# Mutating a minibinder against a DUF7878 protein

The target is a DUF7878 domain-containing protein from Ornithinibacillus.

Target sequence: MDIKFCFQLTKESTTKDAYQLGFLEADLTILVNGHVFFHEPYITIAELGVQLGEWIKNVNSGRMMDMNYLSIDHDEPIINFVYRDNHQWKLTSIWQKFSVDEIIPTNTLLQATNDFLHELHAELNSINYAVKLDKYLPRT

Starting binder sequence: SEKEKLRKKFKRQKAELEESLADFLEIKKQARKAARNSTDEKEKAELEELAAEGYALGYLVAQAISEIDEILEELS

Every structure and outcome here is a computational prediction, and none has been tested by experiment.

## Near target Tyr42 and the Lys16 loop

Design 1 makes R36F and E48S. Binder Arg36, on helix 1, forms a salt bridge with target Glu40 and rests against target Trp95, while binder Glu48, on helix 2, hydrogen-bonds to target Tyr42. What this variant does to predicted binding, relative to the start, is reduce it sharply. No reliable bound pose emerges. Removing polar contacts from both helices may be responsible, though either mutation could dominate.

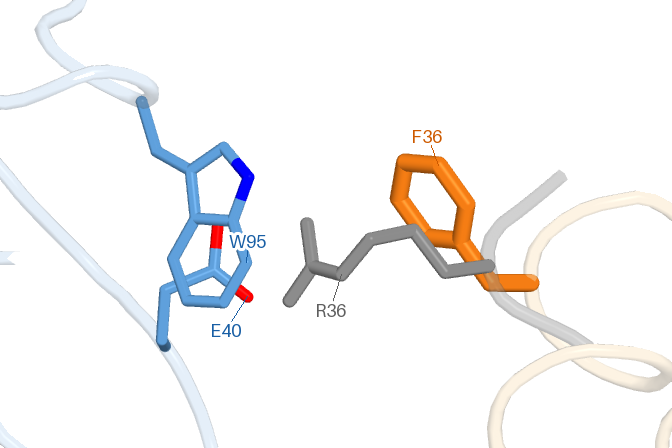
R36F beside target Glu40 and Trp95, with the old side chain gray, the new one orange and target residues blue. These views use one predicted model apiece and draw its polar contacts as dashes; the text goes by what most predictions agree on, which may be fewer bonds.

Design 2 makes G58L, I65Y and S66R on helix 2. Binder Gly58 grazes target Phe23, binder Ser66 grazes target Asp17, and binder Ile65 has no consistent partner. Against the start, the mutations are predicted to leave a far poorer binder. Its placement becomes uncertain, so contacts cannot explain the loss, although the larger side chains may crowd the interface.

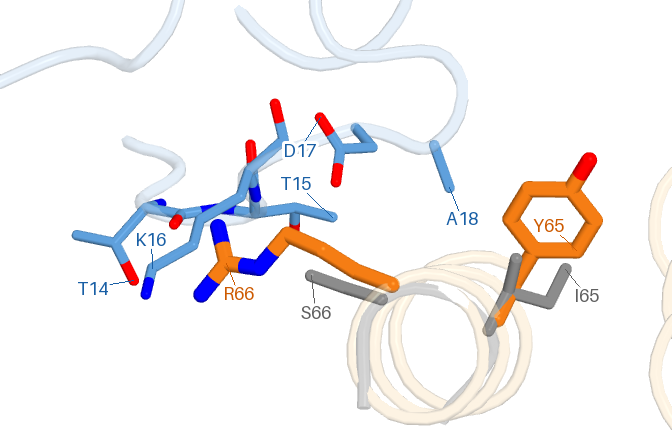
S66R and I65Y, overlaid on the starting pose, beside target residues Thr14 to Ala18.

Design 3 makes G58I and S66D, again replacing the small residues that graze target Phe23 and Asp17. Here the pair raises predicted binding and is carried forward as the best design so far. Binder Ile58 lies against target Tyr19, and binder Asp66 hydrogen-bonds to the backbone of target Lys16, Asp17 and Ala18. A carboxylate suits the backbone NH groups of a loop. Together with the new packing, it plausibly outweighs the contacts that binder Leu21, Leu25 and Ala62 lose with target Phe23.

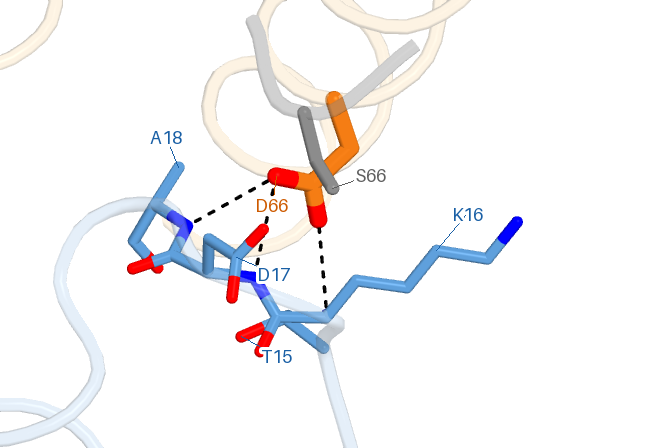
S66D beside target Thr15, Lys16, Asp17 and Ala18.

## The charged face of helix 1

Design 4 makes K28R and R36K. Binder Lys28 pairs with target Glu25 and Asp73, and binder Arg36 meets target Glu40 and Trp95. The swaps may render the binder far less potent in predicted binding than the best design so far. No dependable complex is found. Charge is unchanged, which suggests that side-chain length or shape matters in at least one of these places.

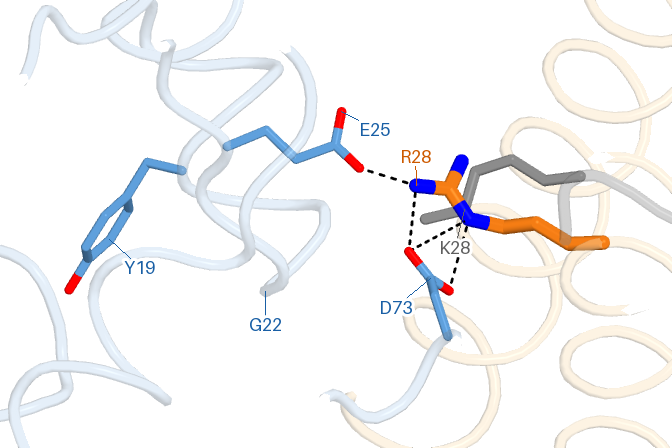
K28R among target Tyr19, Gly22, Glu25 and Asp73.

Design 5 combines K28R, K29R and D66N. Binder Lys28 bridges target Glu25 and Asp73, binder Lys29 lies along target Asp73 and His74 and pairs with target Asp75, and binder Asp66 holds the target's Lys16 loop. What the combination does to modelled binding is reduce it greatly, leaving the pose unresolved. Neutral asparagine may hold the loop less well, but K28R, shared with design 4, is also suspect.

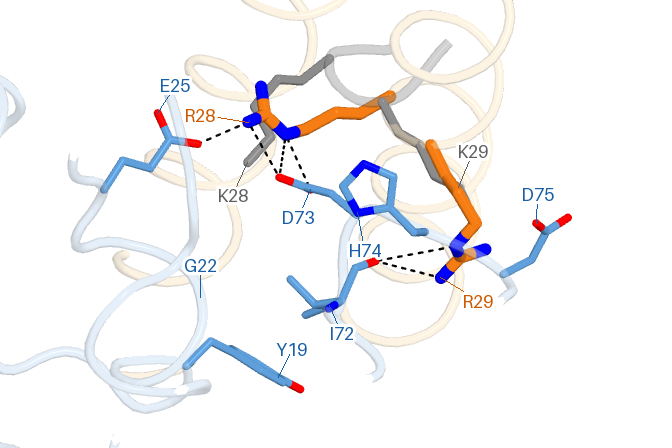
K29R and K28R near target Glu25, Asp73, His74 and Asp75.

Design 6 makes L25A, R32K and R36Q. Binder Leu25 now touches target Tyr19, binder Arg32 pairs with target Glu25 and leans on target Tyr42, and binder Arg36 meets target Glu40 and Trp95. Against the best design so far, this set is predicted to leave a much poorer binder, with no convincing pose. Each arginine served both an acid and an aromatic ring, a double role that lysine and glutamine may fill poorly. Alanine also offers less packing surface.

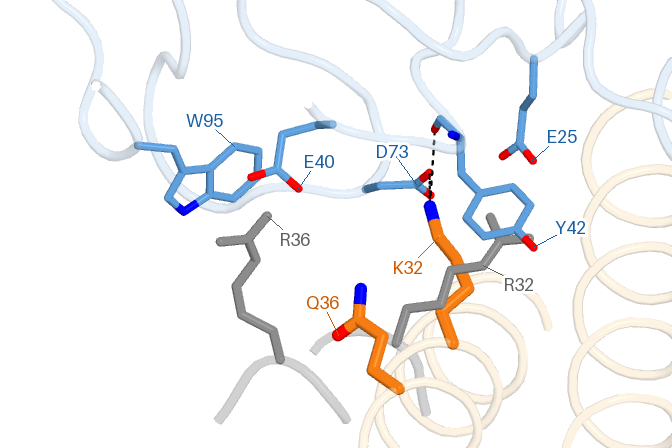
R32K and R36Q with target Glu25, Glu40, Tyr42, Asp73 and Trp95.

## Around target Glu25

Design 7 makes E48M, Y55K and Q63K. Binder Glu48 hydrogen-bonds to target Tyr42, and binder Gln63 has no regular contact. Binder Tyr55 lies against target Lys11, Phe23 and Glu25 and hydrogen-bonds to that phenylalanine's backbone. Here the mutations raise computed binding, and all three join the best design so far.

Binder Lys55 keeps the backbone bond and adds salt bridges to target Glu12 and Glu25, a likely benefit of placing positive charge among acids. Its share is not isolated, however. Binder Met48 sits against target Tyr42, binder Lys63 brushes target Thr15, and binder Tyr59 and Ala62 gain contacts with target Thr14 and Thr15, respectively.

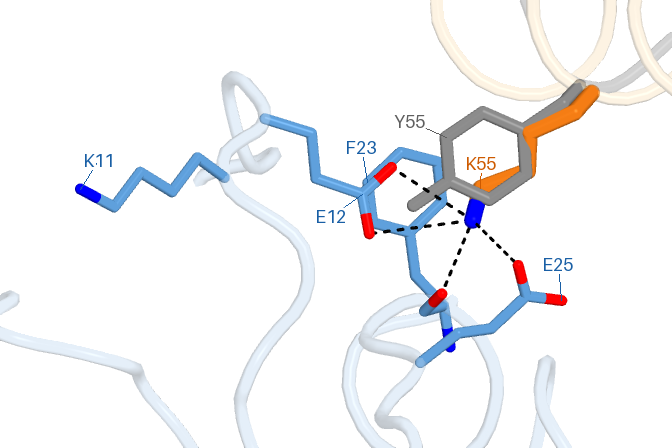
Y55K among target Lys11, Glu12, Phe23 and Glu25.

Design 8 makes R32H and A62L. Binder Arg32 bridges target Glu25 and Asp73 beside target Tyr42, and binder Ala62 fits against target Thr15 and Ala18. The pair may render the binder far less potent in modelled binding, and no trustworthy pose remains. Histidine, shorter and mostly neutral, probably cannot replace those salt bridges, and leucine may crowd the target loop.

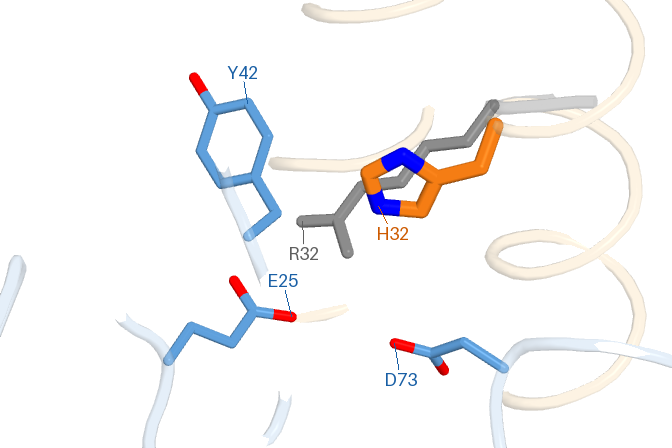
R32H with target Glu25, Tyr42 and Asp73.

## Around target Tyr19 and Phe23

Design 9 makes L25Y and I65K. Binder Leu25 contacts target Tyr19, and binder Ile65 now contacts target Ala18. Here the pair keeps predicted binding about steady and is not carried forward. Binder Tyr25 hydrogen-bonds to the backbone of target Tyr19 and reaches target Ile72, while binder Lys65 pairs with target Asp17. Binder Ile58 loses target Tyr19, so gains and losses may cancel.

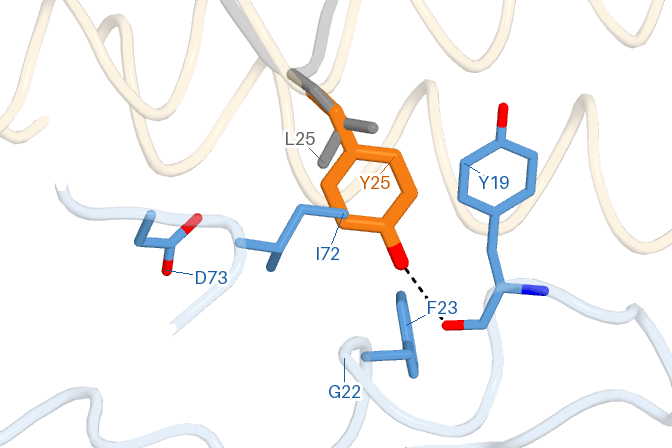
L25Y near target Tyr19, Phe23 and Ile72.

Design 10 makes K55F and I58G. Binder Lys55 bonds to target Glu12, Glu25 and the backbone of target Phe23, and binder Ile58 touches target Tyr19 and Phe23. What this variant does to expected binding is reduce it steeply. Binder Phe55 still lies against the target but lacks the salt bridges and hydrogen bond, and binder Gly58 hardly reaches target Phe23. Binder Asp66 also loses its bond to target Asp17, suggesting that the disturbance spreads along helix 2.

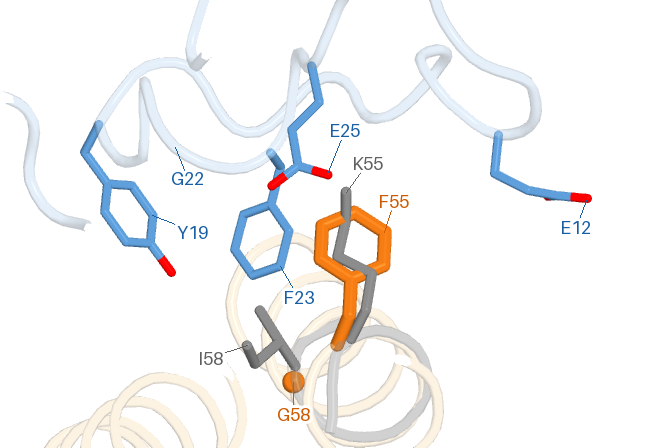
K55F and I58G with target Glu12, Tyr19, Phe23 and Glu25.

Design 11 makes L25S and A62K. Binder Leu25 rests on target Tyr19, and binder Ala62 on target Thr15 and Ala18. Against the best design so far, the pair is predicted to leave a far poorer binder. Binder Ser25 has no lasting contact. Binder Lys62 reaches target Tyr19 and hydrogen-bonds to target Gln20, but binder Ile58, Tyr59 and Ile65 each lose packing, perhaps because the long lysine displaces the target loop.

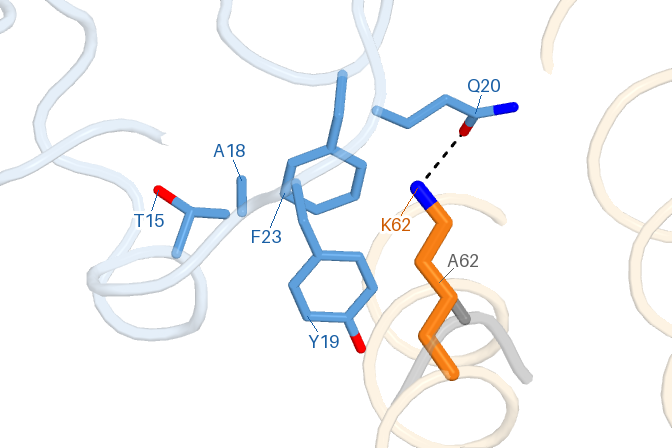
A62K among target Thr15, Ala18, Tyr19, Gln20 and Phe23.

Design 12 makes D23E, I58G and D66G. Binder Asp23 has no stable target partner, binder Ile58 touches target Tyr19 and Phe23, and binder Asp66 bonds to the backbone of the target's Lys16 loop. These mutations may render the binder much less potent in computed binding. Binder Glu23 and Gly66 make no consistent contact, and binder Gly58 only skims target Phe23. The loss probably reflects removing both side chains gained in design 3, and glycine also tends to destabilize helices.

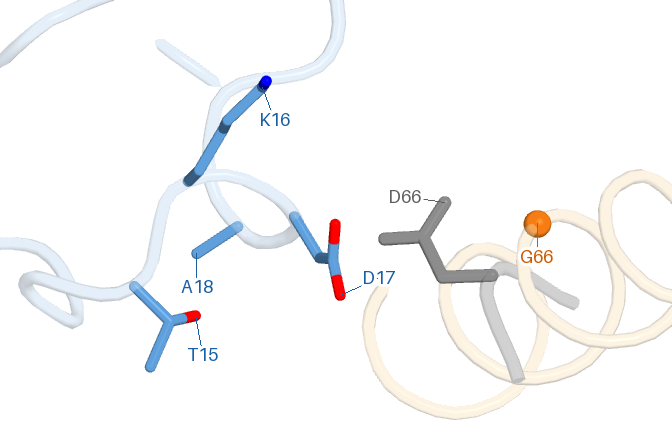
D66G beside target residues Thr15 to Ala18.

Design 13 makes L25I and L60E. Binder Leu25 touches target Tyr19, while binder Leu60 has no regular target contact. What the pair does to predicted binding is improve it, and both enter the best design so far. Binder Ile25 keeps target Tyr19 and adds target Ile72, so its different branching may fit better. Binder Glu60 does not engage the target, and contacts cannot say whether it contributes.

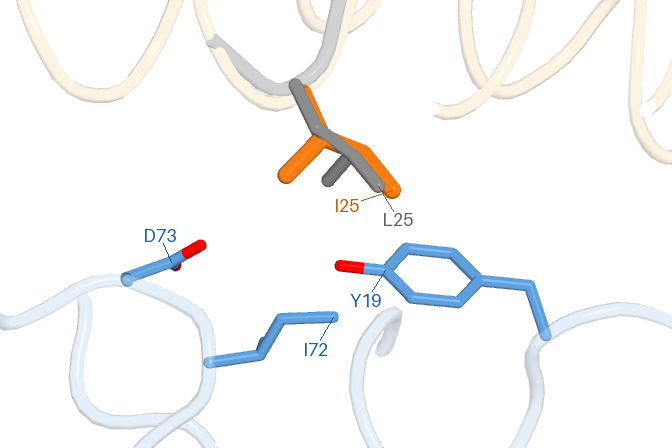
L25I with target Tyr19, Ile72 and Asp73.

## The target's Asp73 to Asp75 loop

Design 14 makes K29R and K33I. Both binder lysines pair with target Asp75, and binder Lys29 also lies along target Asp73 and His74. Against the best design so far, the mutations are predicted to leave a much poorer binder. Binder Arg29 keeps its salt bridge but loses target His74, and binder Ile33 scarcely meets the loop. Binder Leu21 and Ile25 lose some packing too. Removing a positive charge from this acidic spot is a plausible cause.

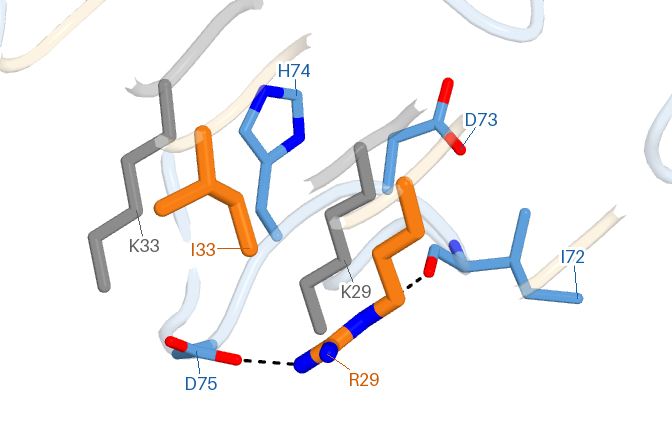
K29R and K33I beside target residues Ile72 to Asp75.

Design 15 makes K29D, I58L and Y59P. Binder Lys29 pairs with target Asp75, binder Ile58 touches target Tyr19 and Phe23, and binder Tyr59 covers target Ser13, Thr14, Thr15 and Phe23. Here the set lowers modelled binding severely, and the binder cannot be placed reliably. Aspartate would probably repel the acidic loop and proline could disrupt helix 2, so little can be inferred about the milder I58L.

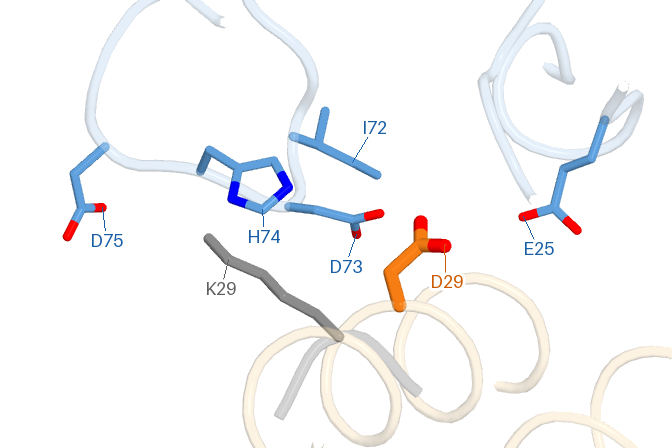
K29D near target Glu25, Asp73, His74 and Asp75.

Design 16 makes K29R, K33L and I65T, replacing the lysines paired with target Asp75 and the isoleucine on target Ala18. The changes may render the binder far less potent in predicted binding. Binder Arg29 retains its salt bridge and binder Thr65 still meets target Ala18, but binder Leu33 finds no steady partner. This again points to binder Lys33, although its loss is never separated from K29R.

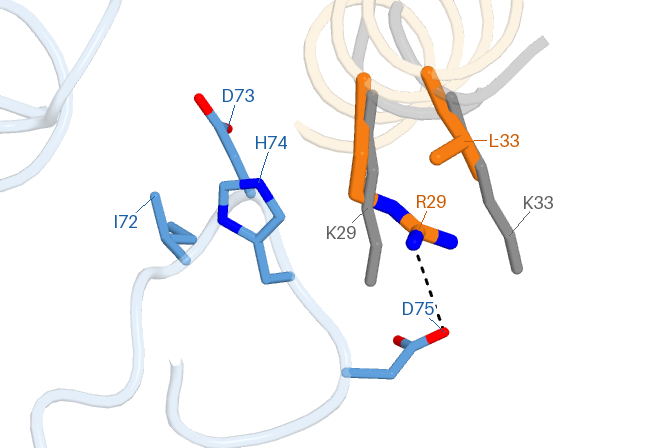
K29R and K33L beside target Ile72, Asp73, His74 and Asp75.

## Helix 2 along target Ser13 to Thr15

Design 17 makes Y59E, A62S and K63F. Binder Tyr59 spans target Ser13 to Thr15 and target Phe23, while binder Ala62 rests on target Thr15 and binder Lys63 brushes it. What this variant does to computed binding is reduce it greatly. Binder Glu59 keeps only target Phe23, binder Ser62 makes glancing contacts, and binder Phe63 meets target Lys16, whose backbone bond to binder Asp66 disappears. Losing the broad tyrosine ring likely leaves the target loop less supported.

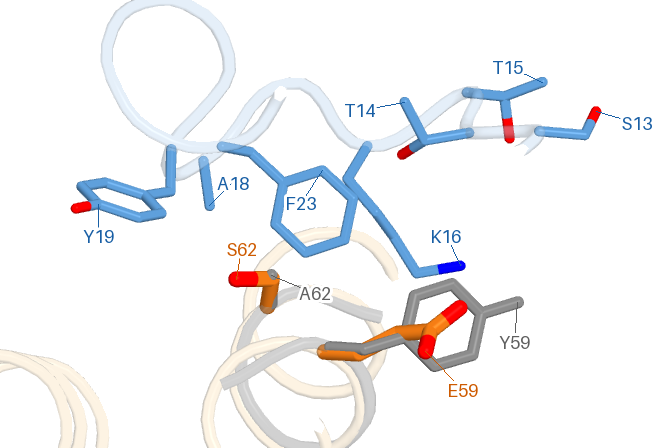
Y59E and A62S near target Ser13 to Lys16, Tyr19 and Phe23.

Design 18 makes Y59A, A62L and I65V. Binder Tyr59 covers the same target stretch, binder Ala62 touches target Thr15, and binder Ile65 touches target Ala18. Against the best design so far, the set is predicted to leave a far poorer binder. Binder Ala59 retains only target Phe23, binder Val65 just grazes target Asp17, and binder Ile58 loses target Tyr19. Binder Leu62 reaches target Thr15, Asp17, Tyr19 and Phe23, but this wider contact apparently does not compensate.

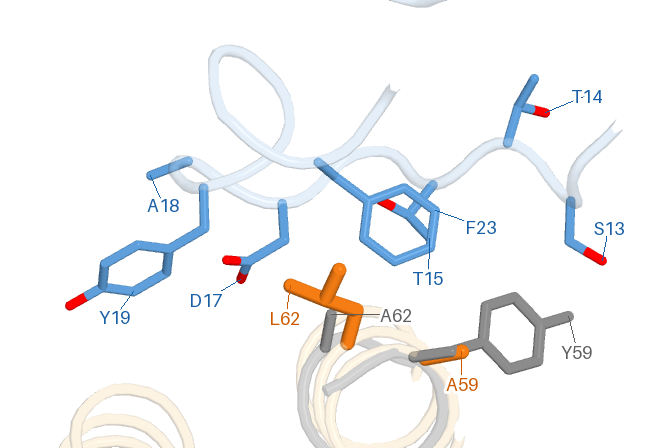
Y59A and A62L near target Ser13 to Thr15, Asp17, Tyr19 and Phe23.

## The whole interface

The best design overall is design 13, which carries L25I, E48M, Y55K, G58I, L60E, Q63K and S66D. It has a confidently modelled interface and is predicted to bind far better than the start.

Final sequence: SEKEKLRKKFKRQKAELEESLADFIEIKKQARKAARNSTDEKEKAELMELAAEGKALIYEVAKAIDEIDEILEELS

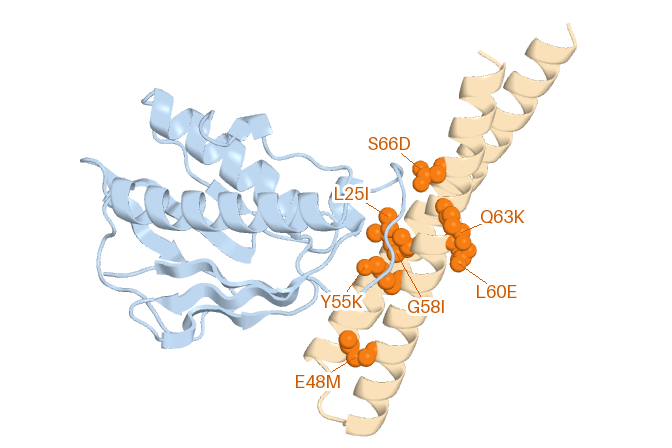
The final complex, with the target pale blue, the binder pale orange and side chains that differ from the start as orange spheres.

The predictions favor positive side chains facing the target's acids. Binder Lys28 and Arg32 meet target Glu25, with the lysine also reaching target Asp73. Binder Lys29 and Lys33 meet target Asp75, binder Arg36 meets target Glu40, and binder Lys55 meets target Glu12 and Glu25. Shape appears to matter alongside charge, as the arginines also lie against target Tyr42 and Trp95.

They also favor nonpolar packing around target Tyr19 and Phe23, supplied by binder Leu21, Ile25 and Ile58, with binder Met48 against target Tyr42. Along the target loop from Ser13 to Ala18, the preferred binder offers a broad ring at position 59, a small side chain at 62 and an aspartate at 66 to accept backbone hydrogen bonds.

Because mutations always came in groups, single-position lessons remain inferences. With that caution, the predictions argue against swapping, removing or reversing the positive side chains on the contact face of helix 1, shrinking binder positions 25, 58 or 59, enlarging position 62, or putting glycine or proline into the contact face of helix 2.